A protein surface made mostly of loops, with charged and nonpolar side chains close together, poses a chemical problem: a binder must displace water while compensating any polar groups it buries. The surface here belongs to (R)-2-hydroxyglutarate dehydrogenase (hgdH) from Acidaminococcus fermentans, and the binder is a nanobody. All structures and binding outcomes are computational predictions, and none has been measured.

Target sequence: MKVLCYGVRDVELPIFEACNKEFGYDIKCVPDYLNTKETAEMAAGFDAVILRGNCFANKQNLDIYKKLGVKYILTRTAGTDHIDKEYAKELGFPMAFVPRYSPNAIAELAVTQAMMLLRHTAYTTSRTAKKNFKVDAFMFSKEVRNCTVGVVGLGRIGRVAAQIFHGMGATVIGEDVFEIKGIEDYCTQVSLDEVLEKSDIITIHAPYIKENGAVVTRDFLKKMKDGAILVNCARGQLVDTEAVIEAVESGKLGGYGCDVLDGEASVFGKDLEGQKLENPLFEKLVDLYPRVLITPHLGSYTDEAVKNMVEVSYQNLKDLAETGDCPNKIK

Starting nanobody: QLQLVESGGGLVQPGGSLRLSCAASGFTFSSWAMAWVRQPHGKGLEYIATISYSGSTTYYSDSVKGRFTISRDNAKNTLYLQMNSLKPEDTAMYYCARTIYVDSGKTYDYKGQGTQVTVSS

Residues are numbered sequentially along each chain, not by an antibody scheme. The starting design has no reliably modelled position on the target, and each round mutates the running best.

In round 1, p.Trp32Tyr/p.Lys106Arg is predicted to be neutral, ranking as poorly as the start, but it becomes the running best. Binder position 32 stays aromatic and 106 stays positive. Neither design docks convincingly, so there are no contacts to interpret.

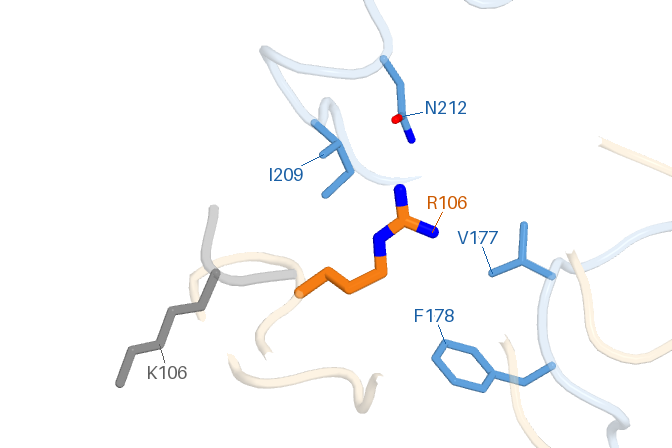
Binder mutation p.Lys106Arg is shown with the old side chain gray, the new one orange, and target Val177, Phe178, Ile209 and Asn212 blue. The close-ups each come from a single predicted structure, whose polar contacts are dashed; the text goes by what most predictions agree on, which may be fewer bonds.

Round 2 makes p.Arg106Leu, which is predicted to strengthen binding greatly and is kept. A well-defined complex appears, with binder Leu106 resting against target Phe178 and Ile209. These nonpolar side chains probably welcome leucine because it covers them without the cost of stripping water from a charge.

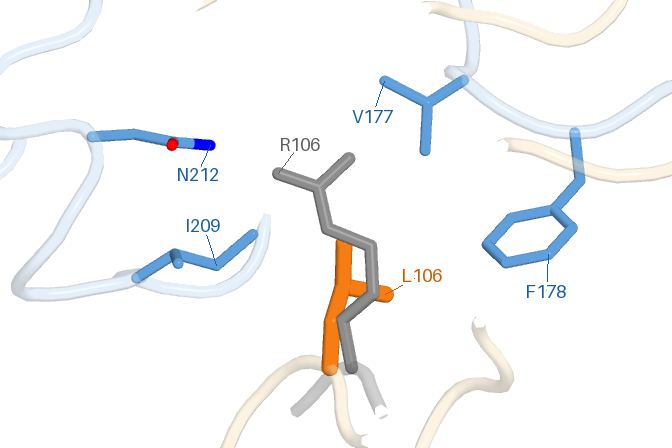
Binder mutation p.Arg106Leu appears with target Val177, Phe178, Ile209 and Asn212.

In round 3, p.Ala33Val/p.Leu106Lys ranks far worse and is dropped. Binder Ala33 had lain against target Val177 and Phe178, and Leu106 against target Phe178 and Ile209; now the placement is unreliable again. The returning charge is a likely cause, given the earlier lysine and arginine designs, though valine may also crowd position 33.

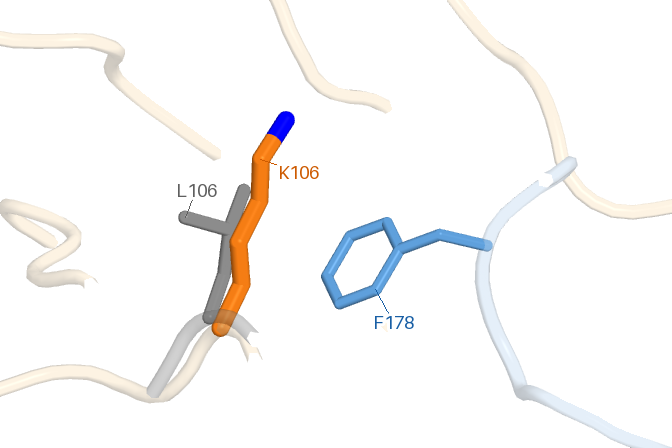
Binder mutation p.Leu106Lys is drawn with target Phe178, the old binder overlaid on the new pose.

Round 4 brings p.Thr57Arg/p.Tyr59Phe/p.Val102Thr/p.Leu106Ile, which is expected to help and is carried forward. Where binder Thr57 only grazed target Glu175 and Leu192, the longer Arg57 lies against both and forms a salt bridge with the glutamate. Binder Phe59 keeps target Asn212 and adds Val177, although binder Tyr47 loses its hydrogen bond to Asn212. Ile106 retains leucine's partners, and binder position 102 has no stable contact either way. The salt bridge and added nonpolar contact are plausible contributors, but neither is isolated.

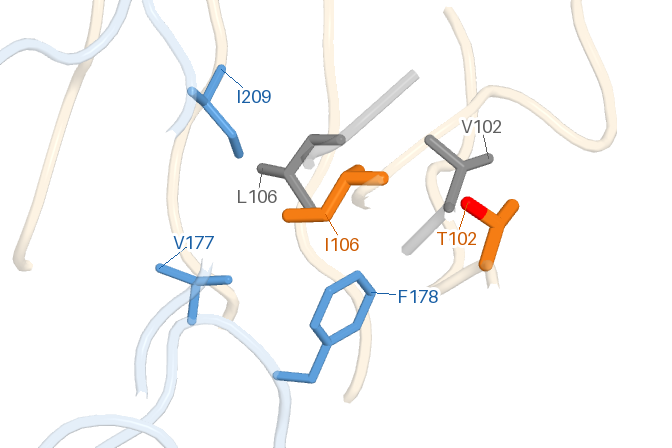
Binder mutations p.Leu106Ile/p.Val102Thr are shown with target Val177, Phe178 and Ile209.

In round 5, p.Tyr53Ile is predicted to be strongly deleterious and is discarded. Binder Tyr53 had covered target Val177, Phe178 and Glu179, with a main-chain hydrogen bond to the Val177 backbone. With isoleucine, no dependable arrangement emerges. Its backbone could in principle make the same bond, so the lost ring or the new branching near the backbone probably matters.

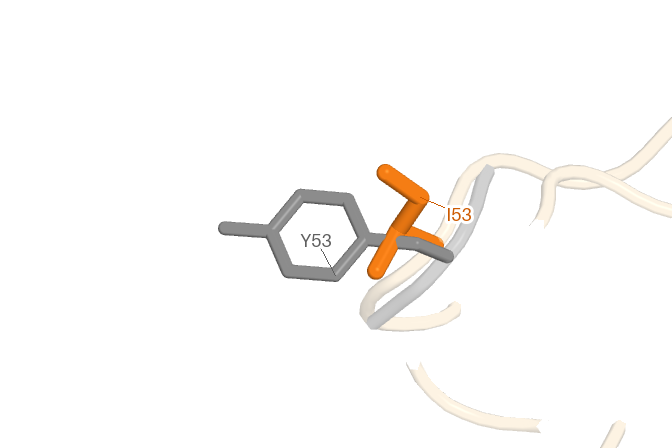
Binder mutation p.Tyr53Ile is shown with the old binder overlaid on the new pose and no target residue near enough to draw.

Round 6, p.Thr102Glu/p.Ile106Leu, ranks slightly worse and is not kept. Binder position 102 still finds no lasting partner, and both isomers at 106 touch target Phe178 and Ile209. The contacts do not explain the small decline.

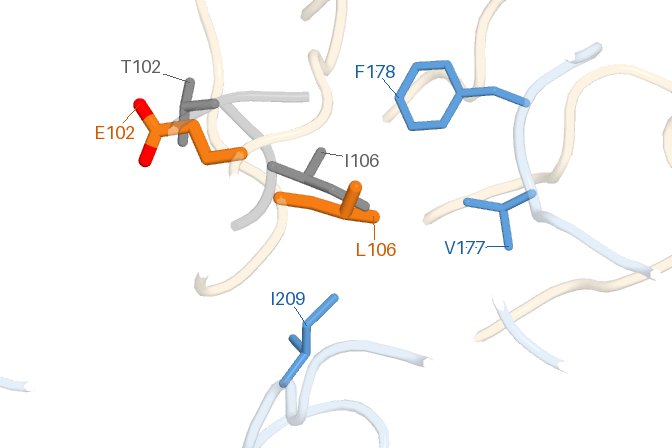
Binder mutations p.Ile106Leu/p.Thr102Glu appear with target Val177, Phe178 and Ile209.

In round 7, p.Phe59Trp/p.Asp103Pro/p.Ser104Glu is predicted to be beneficial and becomes the running best. Binder Trp59 presents a larger ring to the same target residues, Val177 and Asn212. Pro103 stays against target Pro99 but gives up aspartate's salt bridge with target Arg100. Binder Glu104, unlike the unengaged serine, hydrogen-bonds to target Thr80, including its backbone. This longer reach or the larger ring may outweigh the lost bridge.

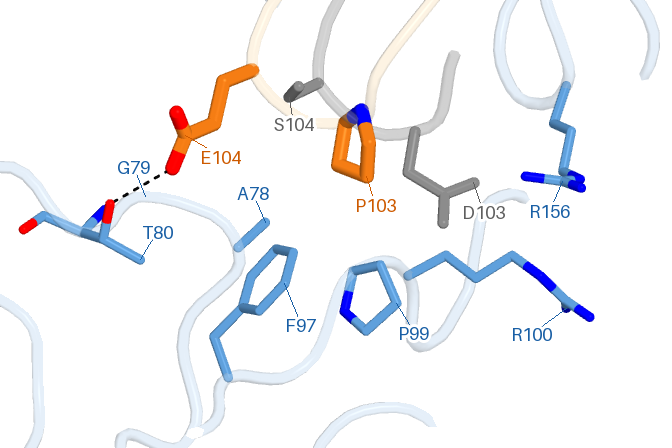
Binder mutations p.Asp103Pro/p.Ser104Glu are drawn with target residues including Thr80, Phe97, Pro99 and Arg100.

Round 8 makes p.Ser52Leu/p.Glu104Ser, which is expected to hurt badly and is dropped. Binder Ser52 had sat against target Val177 while Glu104 bonded to target Thr80, and the mutant cannot be placed reliably. Earlier designs dock with Ser104, so crowding by leucine at 52 is the likelier cause.

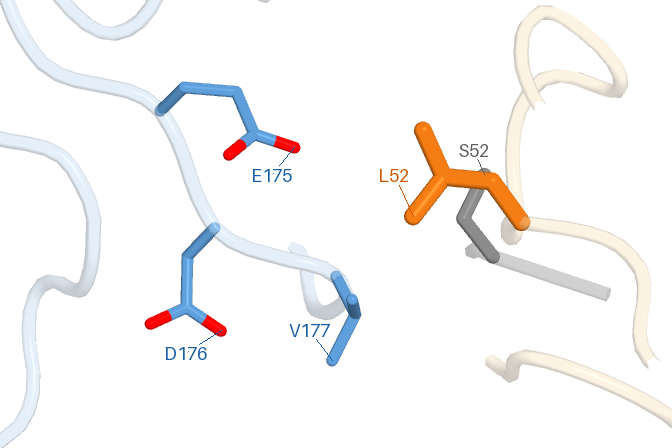
Binder mutation p.Ser52Leu is shown with target Glu175, Asp176 and Val177.

In round 9, p.Thr99Val/p.Ile106Tyr is predicted to weaken binding and is set aside. Binder Val99 meets target Phe178 more fully than threonine did, but Tyr106 loses that ring and keeps only target Ile209. The gain at 99 may be too little to offset a poorer fit at 106.

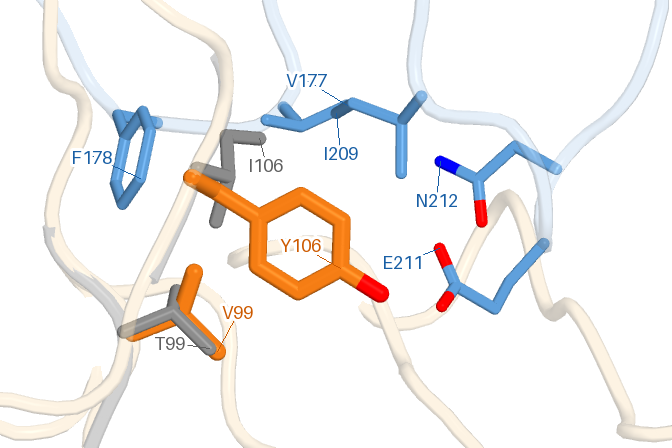
Binder mutations p.Ile106Tyr/p.Thr99Val appear with target Val177, Phe178, Ile209, Glu211 and Asn212.

Round 10, p.Ser56Thr/p.Tyr101Arg/p.Pro103Asp, ranks better and is carried forward. Binder Tyr101 had hydrogen-bonded to target Asp176; Arg101 makes a salt bridge there instead, keeping target Phe178 but leaving Pro207. Binder Asp103 restores the bridge to target Arg100, while position 56 remains unengaged. Complementary charges plausibly explain the gain, though the mutations' shares cannot be separated.

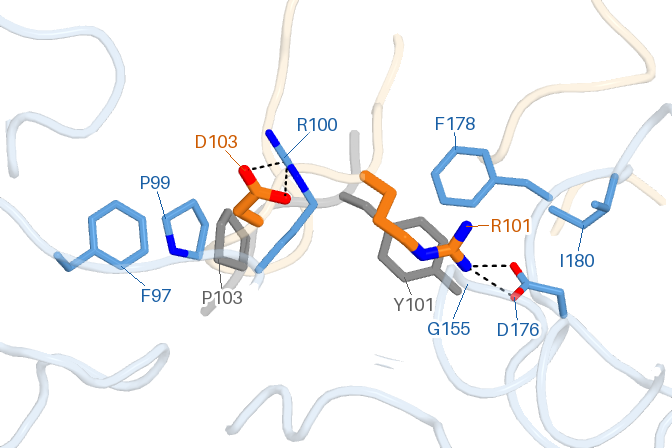
Binder mutations p.Tyr101Arg/p.Pro103Asp are shown with target residues including Pro99, Arg100, Asp176 and Phe178.

In round 11, p.Thr56Ser/p.Ile106Phe is expected to hurt slightly and is not retained. Binder Phe106 adds target Val177 to its partners Phe178 and Ile209, but binder Ala33 loses its own contact with Val177. Position 56 has no steady partner in either design. The larger ring may redistribute packing without improving it.

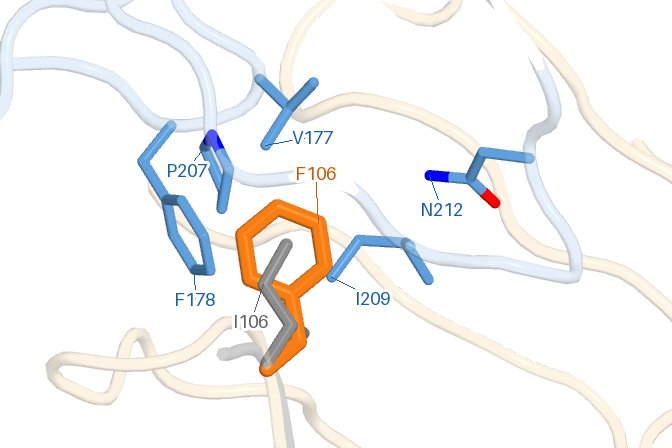
Binder mutation p.Ile106Phe is drawn with target Val177, Phe178, Pro207, Ile209 and Asn212.

Round 12 brings p.Thr99Met/p.Asp103Pro, which is predicted to be roughly neutral, so the running best stands. Binder Met99 touches target Phe178, as Thr99 does by this stage. The bridge to target Arg100 disappears, while binder Tyr53, Arg101 and Ile106 pick up target Gln189, Gly155 and Pro207, respectively. Either these contacts compensate or the bridge contributes little, both consistent with round 7.

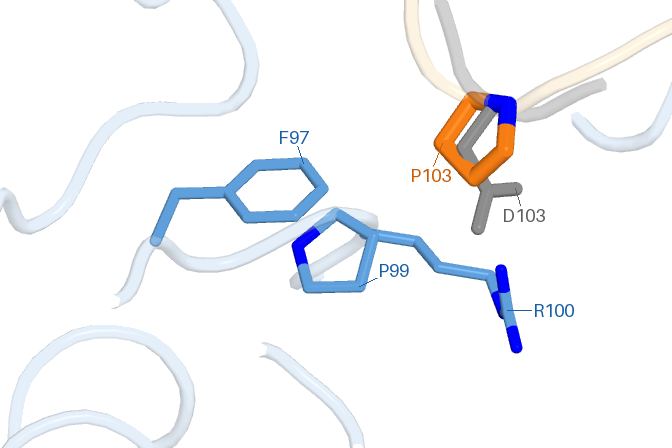
Binder mutation p.Asp103Pro appears with target Phe97, Pro99 and Arg100.

In round 13, p.Thr28Asp ranks about the same and is not adopted. Binder Thr28 had no regular partner, whereas Asp28 pairs with target Lys181 but also approaches the negative target Glu179. Attraction and repulsion may cancel. Elsewhere, binder Glu104 trades packing against target Phe97 for a hydrogen bond to target Thr80, and Ile106 gains target Pro207.

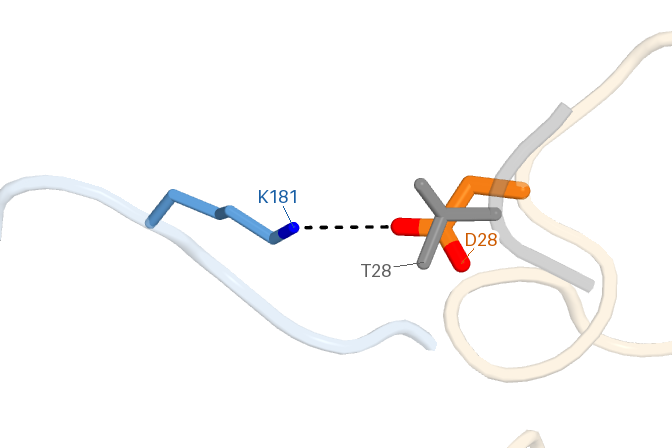
Binder mutation p.Thr28Asp is shown with target Lys181.

Round 14, p.Thr56Ser/p.Trp59His/p.Ile106Trp, is predicted to weaken binding sharply and is discarded. Binder His59 keeps target Asn212 but loses Val177, and Trp106 keeps target Ile209 but loses Phe178. Binder Glu104 also leaves target Phe97. New contacts, including a hydrogen bond from binder Tyr47 to target Asn212 and a glancing touch from Ser56 to target Ser191, do not rescue the ranking. Reduced coverage of target Val177 and Phe178 is the likely problem, though no single mutation can be blamed.

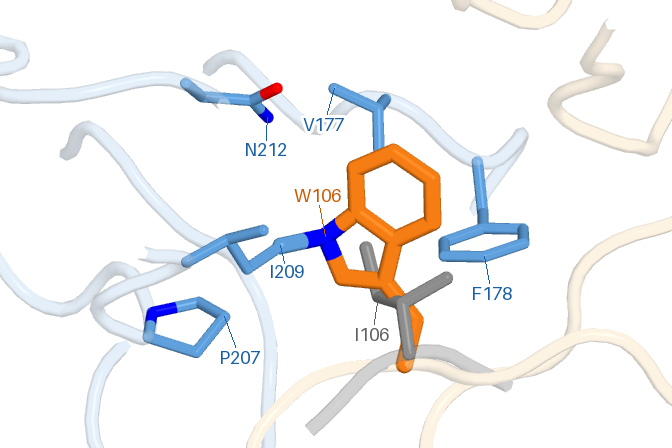
Binder mutation p.Ile106Trp is drawn with target Val177, Phe178, Pro207, Ile209 and Asn212.

The overall best is the round 10 design, which ranks far better than the start and has a confidently modelled interface. It carries p.Trp32Tyr/p.Ser56Thr/p.Thr57Arg/p.Tyr59Trp/p.Tyr101Arg/p.Val102Thr/p.Ser104Glu/p.Lys106Ile.

Final nanobody: QLQLVESGGGLVQPGGSLRLSCAASGFTFSSYAMAWVRQPHGKGLEYIATISYSGTRTWYSDSVKGRFTISRDNAKNTLYLQMNSLKPEDTAMYYCARTIRTDEGITYDYKGQGTQVTVSS

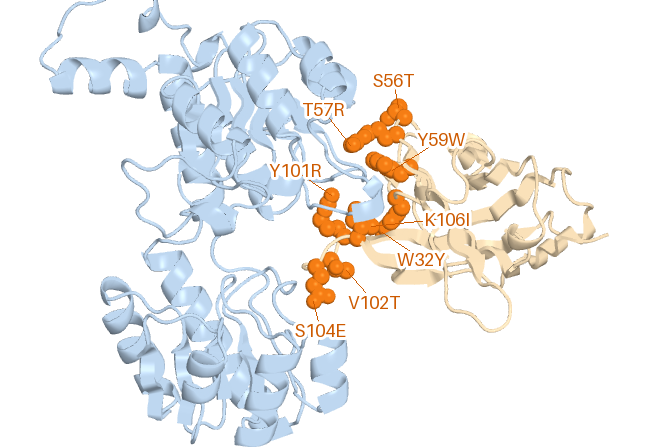
The whole final complex shows the target in pale blue and the binder in pale orange, with side chains that differ from the start as orange spheres.

The predictions favor close nonpolar coverage of target Val177, Phe178 and Ile209. The clearest evidence, from single mutations, supports an aliphatic side chain at binder position 106 and keeping Tyr53. Leucine and isoleucine both serve at 106. Combined mutations suggest tryptophan or phenylalanine at binder position 59 and small residues at 33 and 52. In the final model, binder Ser31 and Tyr53 also hold this target loop through backbone hydrogen bonds to Glu179 and Val177.

Around that core, the predictions favor designs with arginines at binder positions 57 and 101, facing target Glu175 and Asp176, although neither is tested alone. The bridge from binder Asp103 to target Arg100 appears optional, and an acid at binder position 28 brings no evident gain. The changes to avoid, on these predictions, are a positive charge at 106, isoleucine at 53 and, less certainly, tyrosine or tryptophan at 106, histidine at 59 and added bulk at 33 or 52.